# An antibody Fv against a bacterial plasmid stabilization protein

Target, a bacterial plasmid stabilization protein (residues unprefixed below): MYEILLERQAEKDLKRLPPVIFARIISHLKGLAENPKPVGCRKIVGAEYDWRIRVGDYRIIYELDDKLHTVKVWRIKHRREAYR

Starting Fv (heavy chain H:, light chain L:, each numbered sequentially): VH: QVQLVESGGGSVQPGRSLRLSCEASGFNFEFAILHWVRQPPGKGLEWVSSILNFPAFSAYADSVKGRFTISRDNARNSLYLQMNSLRLEDTAFYYCAKGLYDRLALYSALAYWGQGTLVTVSS VL: QSVLTQPPSASGTPGQRVTISCSGSSSNIGRAFVYWYQQLPGTAPKLLIYRNNERPSGVPDRFSGSRSGTSASLAISGLRSEDEADYYCAAYDSSDFLRLVFGTGTKVTVL

Modelled complex:
């Protein structure tokens, strides 16, 4: 299993989520710990972040370090906000 | 310097309740994942429960599910363990613990420990 | 509850190398990091090794860890009298959210 580490901005993003969305995000973070490249994950080309997964209208944006078995979560954003 | 201080231990009869407290300082309590681990006298360590920061999500060992409730008060930097329907096998030192990182991190090491508080369940 | 299996004791003379085995399963050690804790007599546990073989600041390099398959090992080289303690392995188990399992513990005696 991978360590899941939330960067400061991702912690703030998580705190602002509606309760139902928060619960779904936590469930997906648990899934990333077991498999950091789940079905439906997408590598971000030309961006500073490596990967994203979709959770309804939200995106979990994360960096994957396979050597350290670490998933570093940068942002948890609404899909419209993720492209700002 | 991280500090964790447990209190609320004591002797109780089976079937009774007890509430443990852990007062914390020296780190950002709001974003820390916090844990209870117990150790029967002369025996090994057993994980009891963990709690995320907000909203409070919690996990429990099978041996305590439905009887114990972990909670936290971020304004007071305090962690709690409400122990109901206590049994003889719940007799142990109870430690509170904090993860390695000063931020939210799942599946990381328990890096900082209190000195423990003794709970004795006997008739 | 699941538990990781360790030998109940190990011993050596000062300067020797002592190893402690830790046996688990595919649901824990086989897919998760192994942590090691040192517990000196009458004290709380202290993190000794994390992420299989990383040492926190202040832990001497004579302590080392390894993981292979569903088993792990802690090695103490250059054994010293202050290393006399109980040692516990630990790993998260995939059977439930944030479930952490500890080993049975090994008492190290310095002869």
């Amino acid at each position: 299993m991978y360590e899941i580490l939330l960067e400061r901005q991702a912690e703030k993003d998580l705190k602002r989520l509606p309760p139902v969305i928060f619960a779904r995000i936590i469930s997906h973070l648990k899934g990333l710990a077991e498999n950091p490249k789940p079905v439906g994950c997408r590598k971000i080309v030309g961006a500073e972040y490596d990967w994203r997964i979709r959770v309804g209208d939200y995106r979990i944006i994360y960096e994957l370090d396979d050597k350290l078995h670490t998933v570093k979560v940068w942002r948890i954003k609404h899909r419209r906000e993720a492209y700002r | 310097q991280v500090q964790l201080v447990e209190s609320g231990g004591g002797s109780v009869q089976p079937g009774r309740s007890l509430r443990l407290s852990c007062e914390a300082s020296g780190f950002n309590f709001e974003f820390a994942i916090l844990h209870w681990v117990r150790q029967p006298p002369g025996k090994g360590l057993e994980w009891v429960s963990s709690i995320l920061n907000f909203p409070a999500f919690s996990a429990y060992a099978d041996s305590v599910k439905g009887r114990f409730t972990i909670s936290r008060d971020n304004a007071r930097n305090s962690l709690y363990l409400q122990m109901n329907s206590l049994r003889l096998e719940d007799t142990a030192f109870y430690y509170c613990a904090k993860g390695l990182y000063d931020r939210l991190a799942l599946y990381s090491a328990l890096a900082y420990w209190g000195q423990g508080t003794l709970v004795t369940v006997s008739s | 509850q699941s538990v990781l299996t360790q030998p109940p004791s190990a011993s050596g003379t000062p300067g020797q190398r002592v190893t402690i085995s830790c046996s688990g399963s595919s649901s824990n050690i086989g897919r998760a990091f192994v942590y090691w804790y040192q517990q000196l007599p009458g004290t709380a546990p202290k993190l000794l090794i994390y992420r299989n073989n990383e040492r926190p600041s202040g832990v001497p390099d004579r302590f080392s860890g390894s993981r292979s398959g569903t088993s792990a090992s802690l090695a103490i080289s250059g054994l010293r009298s202050e290393d006399e303690a109980d040692y516990y392995c630990a790993a998260y188990d995939s059977s439930d959210f944030l479930r952490l399992v500890f080993g049975t513990g090994t008492k190290v005696t310095v002869l």

Every structure and binding outcome here is a prediction from modeling, not a measurement.

## CDR-L3 and CDR-H2

The first variant, L:Ser94His, replaced a serine that only grazed target Met1 and Glu34. With this edit, the target was predicted to find the binder a looser partner, so the starting design remained the parent sequence. The histidine rested against Glu34, and H:Glu30 and H:Phe31 reached Lys15. These added contacts did not explain the decline.

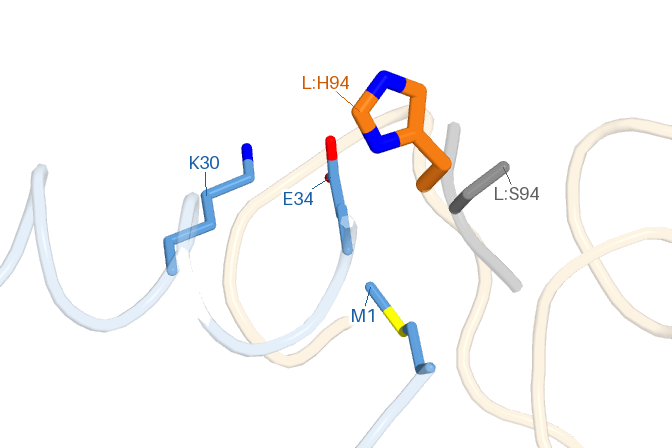
L:Ser94His near target Met1, Lys30 and Glu34, with the old side chain gray, the new one orange and target residues blue. Only one of the repeated predictions is pictured each time, with dashes for its possible hydrogen bonds; a bond that most other predictions lack is treated as absent in the text.

H:Pro55Arg changed a proline that lay against target Phe22. Once it was made, the modeled interaction was strengthened, and the variant became the parent sequence. Arginine kept the Phe22 contact and hydrogen-bonded to the backbone of Lys15 and Leu17, although L:Ala32 lost Met1. Those bonds may have helped, as may freeing the loop from proline's constraint.

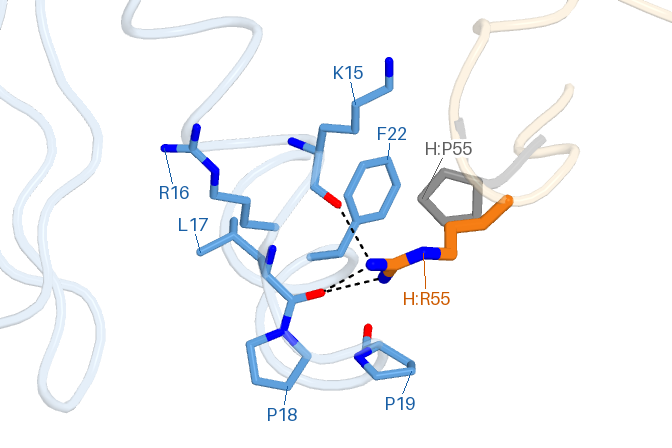
H:Pro55Arg with target Lys15, Leu17 and Phe22.

## The target's first strand and helical face

H:Tyr101Leu removed a tyrosine that hydrogen-bonded to target Glu3 and lay across Glu3 and Leu5. It rendered the binder less potent in the prediction and was dropped. Leucine still met Leu5 but could not hydrogen-bond to Glu3, and H:Ser108 also lost its bond to that glutamate. Hydrophobic contact alone appeared insufficient.

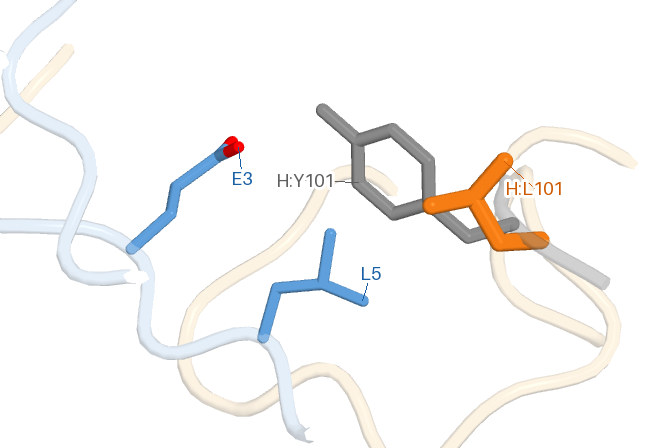
H:Tyr101Leu with target Glu3 and Leu5.

H:Tyr101Ser replaced the same tyrosine over Glu3 and Leu5. Our calculations indicated that it disfavored complex formation, and the parent sequence stood. Serine only brushed Leu5. It had a hydroxyl, but probably lacked the length to bring it to Glu3.

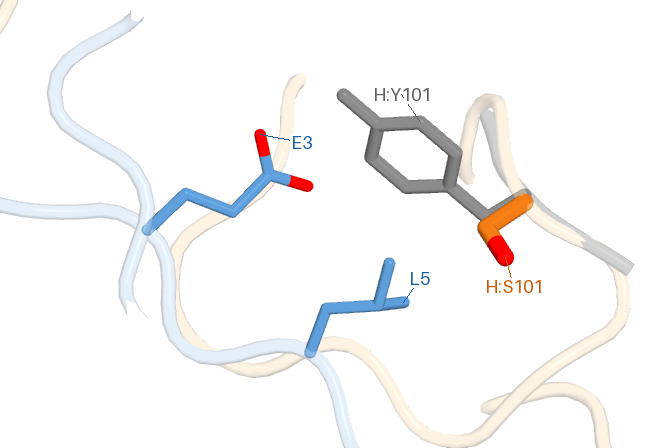
H:Tyr101Ser with target Glu3 and Leu5.

H:Arg55Ile exchanged the arginine that touched target Phe22 and bonded to the Lys15 and Leu17 backbone. Checked in silico, it looked like an upgrade and became the parent sequence. Isoleucine gave up the hydrogen bonds but contacted both Phe22 and Ile26. Other contacts shifted, with H:Ala105 gaining Leu5 and H:Phe57 losing Phe22. A branched hydrocarbon probably suited this nonpolar helix surface better than a flexible, charged side chain.

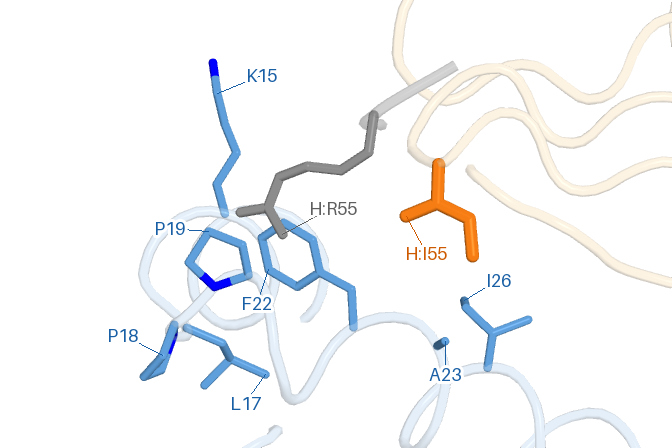
H:Arg55Ile with target Lys15, Leu17, Phe22 and Ile26.

## CDR-L3

L:Asp93Leu altered an aspartate in only marginal contact with target Met1. Carrying it, the binder was predicted to bind like the parent sequence, which was retained. Leucine found no steady partner. L:Phe33 gained Met1 and Tyr2 while L:Arg31 lost its backbone bond to Met1, so gains and losses may have canceled.

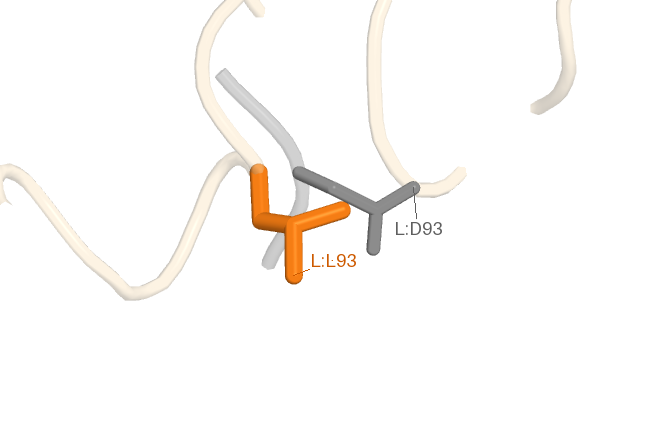
L:Asp93Leu, with the old binder laid onto the new pose and no target residue close enough to draw.

L:Phe97Val replaced a ring that rested on target Lys30. With valine engineered in, the target was expected to find the binder a looser partner, and the edit was set aside. Valine still touched Lys30, while heavy-chain contacts were both gained and lost. The smaller side chain may have covered the lysine's hydrocarbon stem less well.

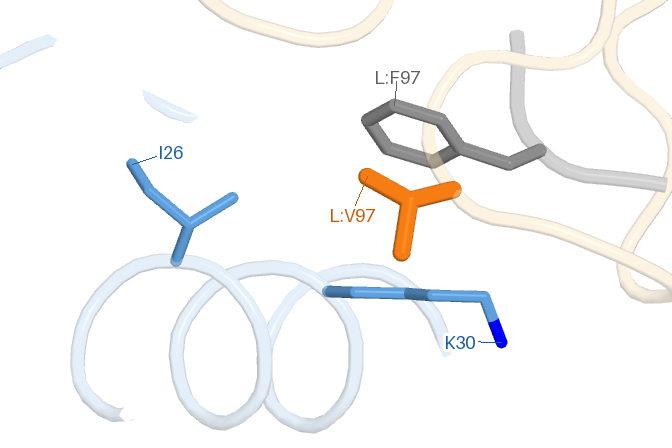
L:Phe97Val with target Ile26 and Lys30.

L:Ser94Trp returned to the serine at the fringe of target Met1 and Glu34. Once it was made, the computed interaction was severely undermined, and serine stayed. Tryptophan contacted Met1, Lys30, Ala33 and Glu34 and hydrogen-bonded to Glu34. As with histidine, more contact came with a poorer result. Crowding by the rings was one possibility, though the contacts did not establish it.

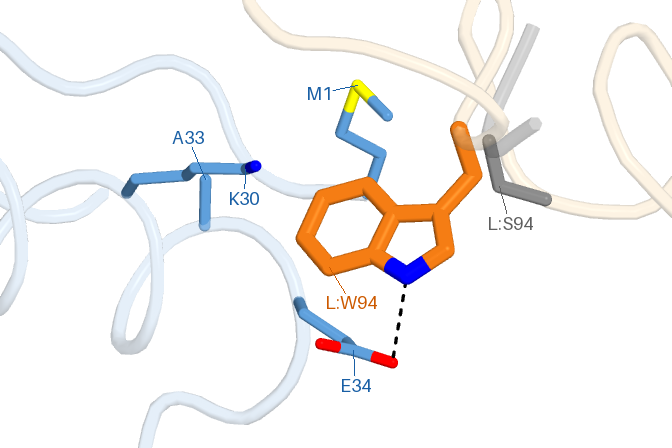
L:Ser94Trp with target Met1, Lys30, Ala33 and Glu34.

## CDR-H3 along the target strand

H:Tyr101Asn replaced the tyrosine that covered target Leu5 and bonded to Glu3. It rendered the binder far less potent in the model and was not kept. Asparagine barely reached either residue, and the salt bridge from H:Glu30 to Lys15 disappeared amid other shifts. A short amide apparently could supply neither the ring's surface nor its reach.

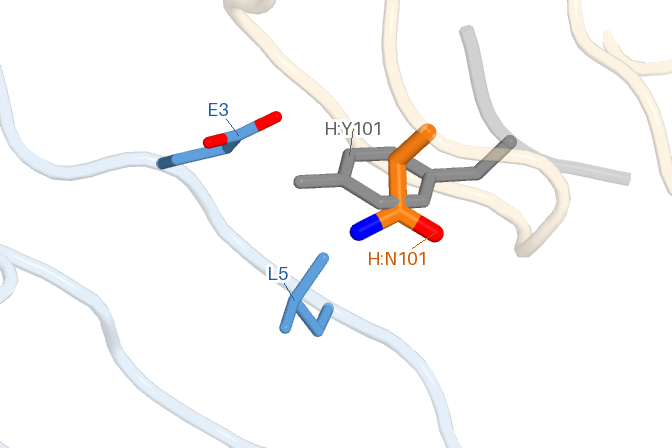
H:Tyr101Asn with target Glu3 and Leu5.

H:Tyr101Ser, now in the parent sequence containing H:Ile55, again removed the tyrosine spanning Glu3 and Leu5. Our calculations indicated that it strongly disfavored complex formation, so tyrosine stayed. Serine made no lasting target contact, and the H:Glu30 salt bridge to Lys15 was lost here too. Together, the substitutions suggested that this site needed both nonpolar surface and a far-reaching hydrogen-bond donor.

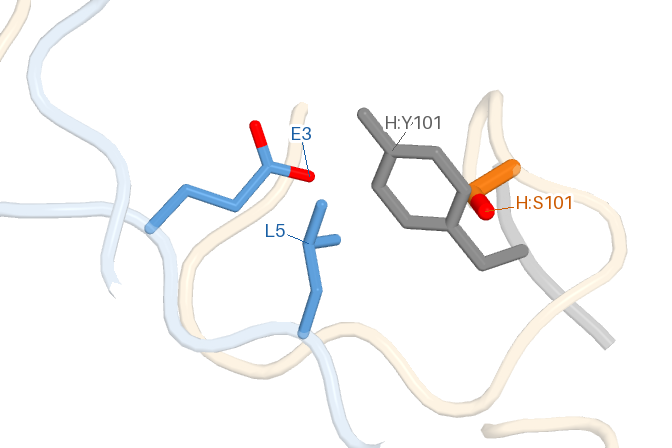
H:Tyr101Ser with target Glu3 and Leu5.

H:Tyr107His changed a tyrosine lying against target Met1 and Ala33. Checked in silico, it looked like a major downgrade and was discarded. Histidine kept Met1 and hydrogen-bonded to the Tyr2 backbone, but lost Ala33. The smaller, more polar ring probably could not fill the space between the target's N-terminus and its helix.

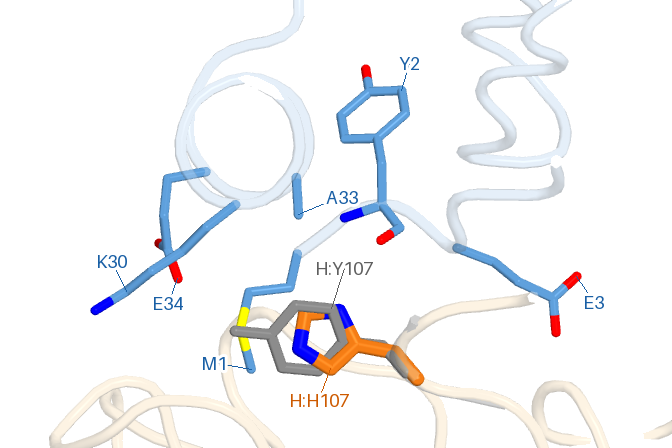
H:Tyr107His with target Met1, Tyr2 and Ala33.

H:Leu106Pro replaced a leucine that formed a backbone-to-backbone hydrogen bond with target Ile4 and nestled against Ile4 and Leu29. Carrying it, the binder was predicted to bind far worse than the parent sequence, which stood. Proline still touched Ile4 but lost both the bond and Leu29, and H:Arg103 and H:Ala105 lost Leu5. With no backbone NH and restricted geometry, proline probably disrupted the loop's pairing with the target strand.

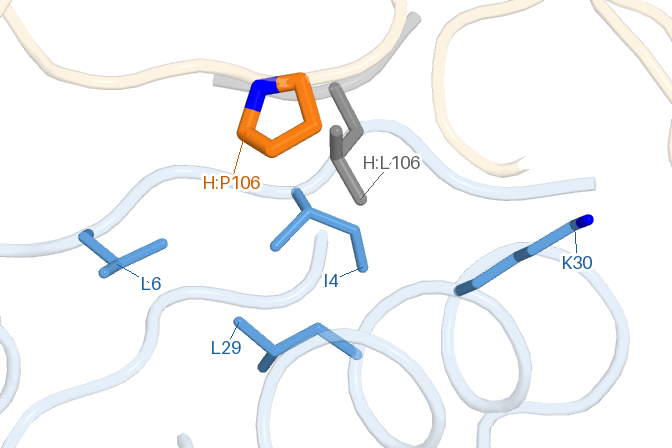
H:Leu106Pro with target Ile4, Leu6 and Leu29.

## CDR-H2 against the helices

H:Phe54Leu exchanged a ring that contacted target Leu14, Lys15 and Phe22. With this edit, the target was predicted to find the binder a tighter partner, and the variant became the parent sequence. Leucine kept Leu14 and Lys15 and traded Phe22 for Glu11. H:Phe57 gained Ala23, H:Leu104 gained Glu11, and L:Arg51 bonded to the Leu68 backbone, while H:Leu52 drew back from Ile26. The smaller hydrophobic residue may have let the surrounding loops settle more closely.

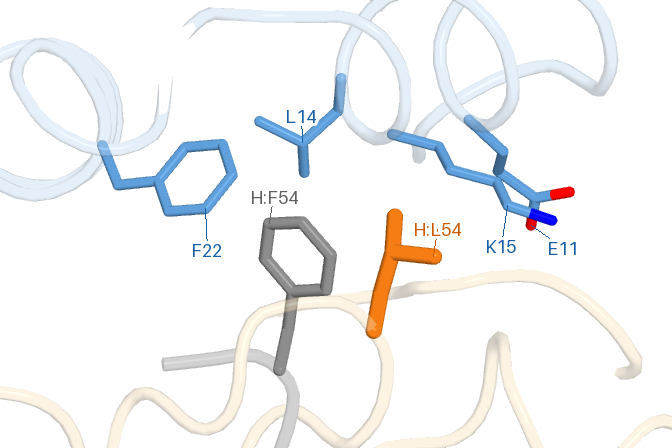
H:Phe54Leu with target Glu11, Leu14, Lys15 and Phe22.

H:Leu52Asn changed a leucine that by then only skimmed target Ile26. Once it was made, the modeled interaction was undermined, and leucine was retained. Asparagine had no steady target contact. Although L:Arg31 gained a salt bridge to Glu34, H:Leu54 lost Lys15, H:Ile55 lost Phe22 and H:Phe57 lost Ala23. The leucine had probably helped hold its neighbors in position.

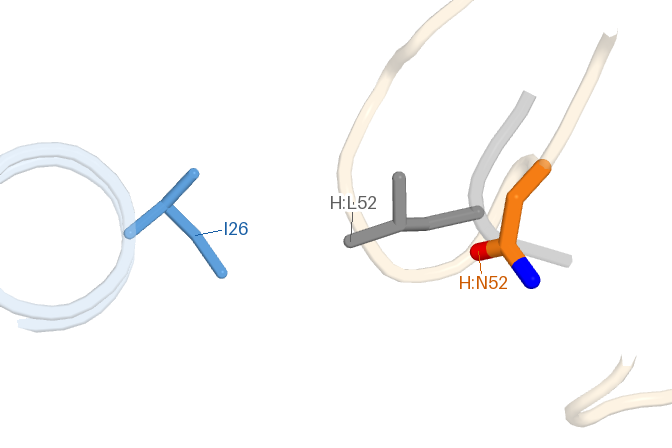
H:Leu52Asn with target Ile26.

## Polar residues of the heavy chain

H:Arg103Tyr replaced an arginine that lay along target Leu5, Glu7 and Arg8, forming a salt bridge with Glu7 while sitting near the like charge of Arg8. It rendered the binder far less potent in the prediction and was dropped. Tyrosine kept only Leu5, and the hydrogen bonds from H:Asp102 to Arg8 and from L:Arg51 to Thr70 vanished. The arginine's salt bridge and long stem apparently outweighed any repulsion from Arg8.

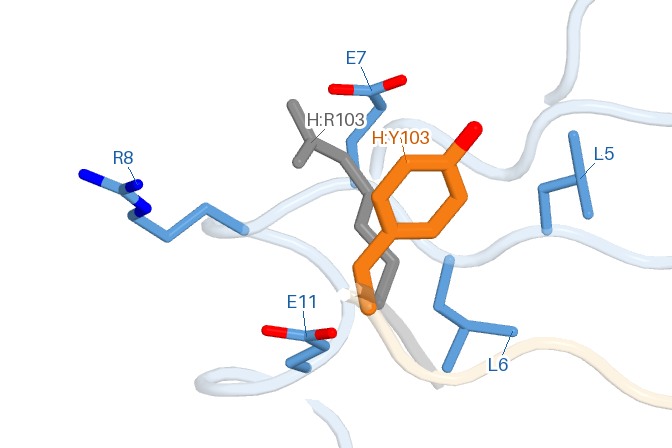
H:Arg103Tyr with target Leu5, Glu7 and Arg8.

H:Ser108Thr added a methyl group to a residue in slight contact with target Glu3. Our calculations indicated that it was neutral toward complex formation, and the parent sequence was unchanged. Threonine pressed against Glu3, but H:Tyr101 lost its own packing there, so one contact seemingly replaced another.

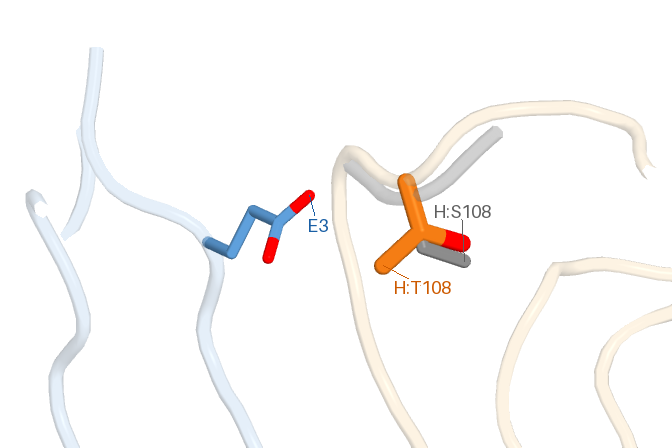
H:Ser108Thr with target Glu3.

H:Ser58Thr altered a CDR-H2 serine with no steady target contact. Checked in silico, it looked like a wash and was not carried forward. Threonine also stayed clear of the target, as might be expected of a conservative edit outside the contact surface.

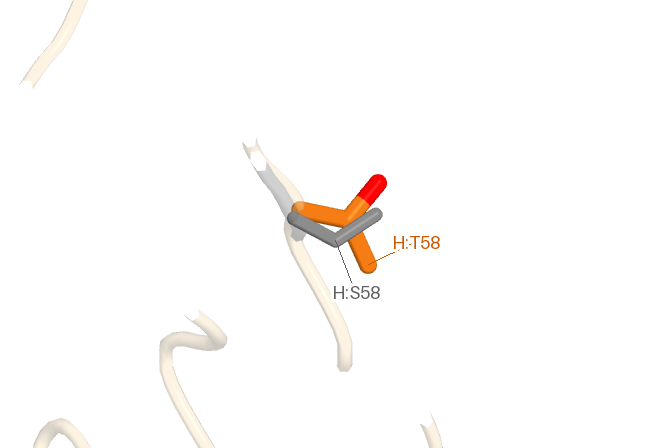
H:Ser58Thr, with no target residue close enough to draw.

H:Asp102Asn removed the charge from an aspartate that held target Arg8 through a salt bridge and a backbone hydrogen bond. Carrying it, the binder was predicted to bind like the parent sequence, which was kept. Asparagine made no steady target contact. The contacts did not explain why this cost so little, although salt bridges exposed to water often contribute only weakly.

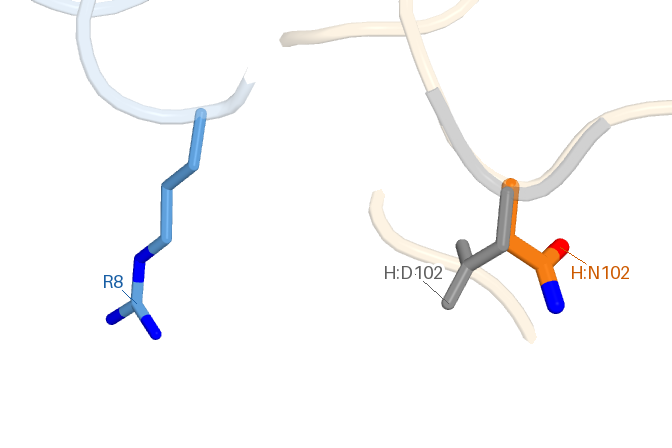
H:Asp102Asn with target Arg8.

## The whole interface

The best design carried H:Phe54Leu/H:Pro55Ile, the latter reached by way of arginine. It was predicted to bind far better than the starting design, with a confidently modeled interface.

Final Fv: VH: QVQLVESGGGSVQPGRSLRLSCEASGFNFEFAILHWVRQPPGKGLEWVSSILNLIAFSAYADSVKGRFTISRDNARNSLYLQMNSLRLEDTAFYYCAKGLYDRLALYSALAYWGQGTLVTVSS VL: QSVLTQPPSASGTPGQRVTISCSGSSSNIGRAFVYWYQQLPGTAPKLLIYRNNERPSGVPDRFSGSRSGTSASLAISGLRSEDEADYYCAAYDSSDFLRLVFGTGTKVTVL

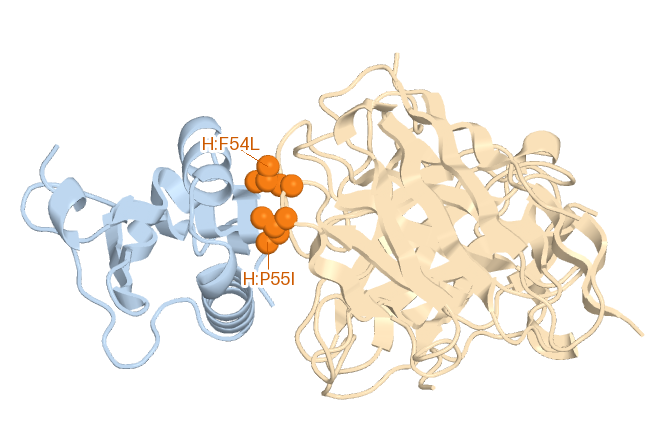
The final complex, with the target pale blue, the binder pale orange and side chains that differ from the start as orange spheres.

Along the target strand, the predictions favored a CDR-H3 that paired backbone to backbone, H:Leu104 with Leu6 and H:Leu106 with Ile4. They favored tyrosine at H:101 to span Glu3 and Leu5, arginine at H:103 to meet Glu7, and tyrosine at H:107 to bridge Met1 and Ala33. Proline at H:106, shorter residues at H:101, tyrosine at H:103 and histidine at H:107 were all disfavored.

On the helices, the predictions favored branched aliphatic side chains: leucine at H:54 against Glu11, Leu14 and Lys15, and isoleucine at H:55 against Leu14, Phe22 and Ile26. They also favored leucine over asparagine at H:52, phenylalanine over valine at L:97 beside Ile26 and Lys30, and small serine over bulky rings at L:94. The edits tried at H:58, H:102, H:108 and L:93 made little computed difference. Overall, the predictions favored preserving the strand pairing and matching side-chain size to the hydrophobic helical face over simply adding contacts.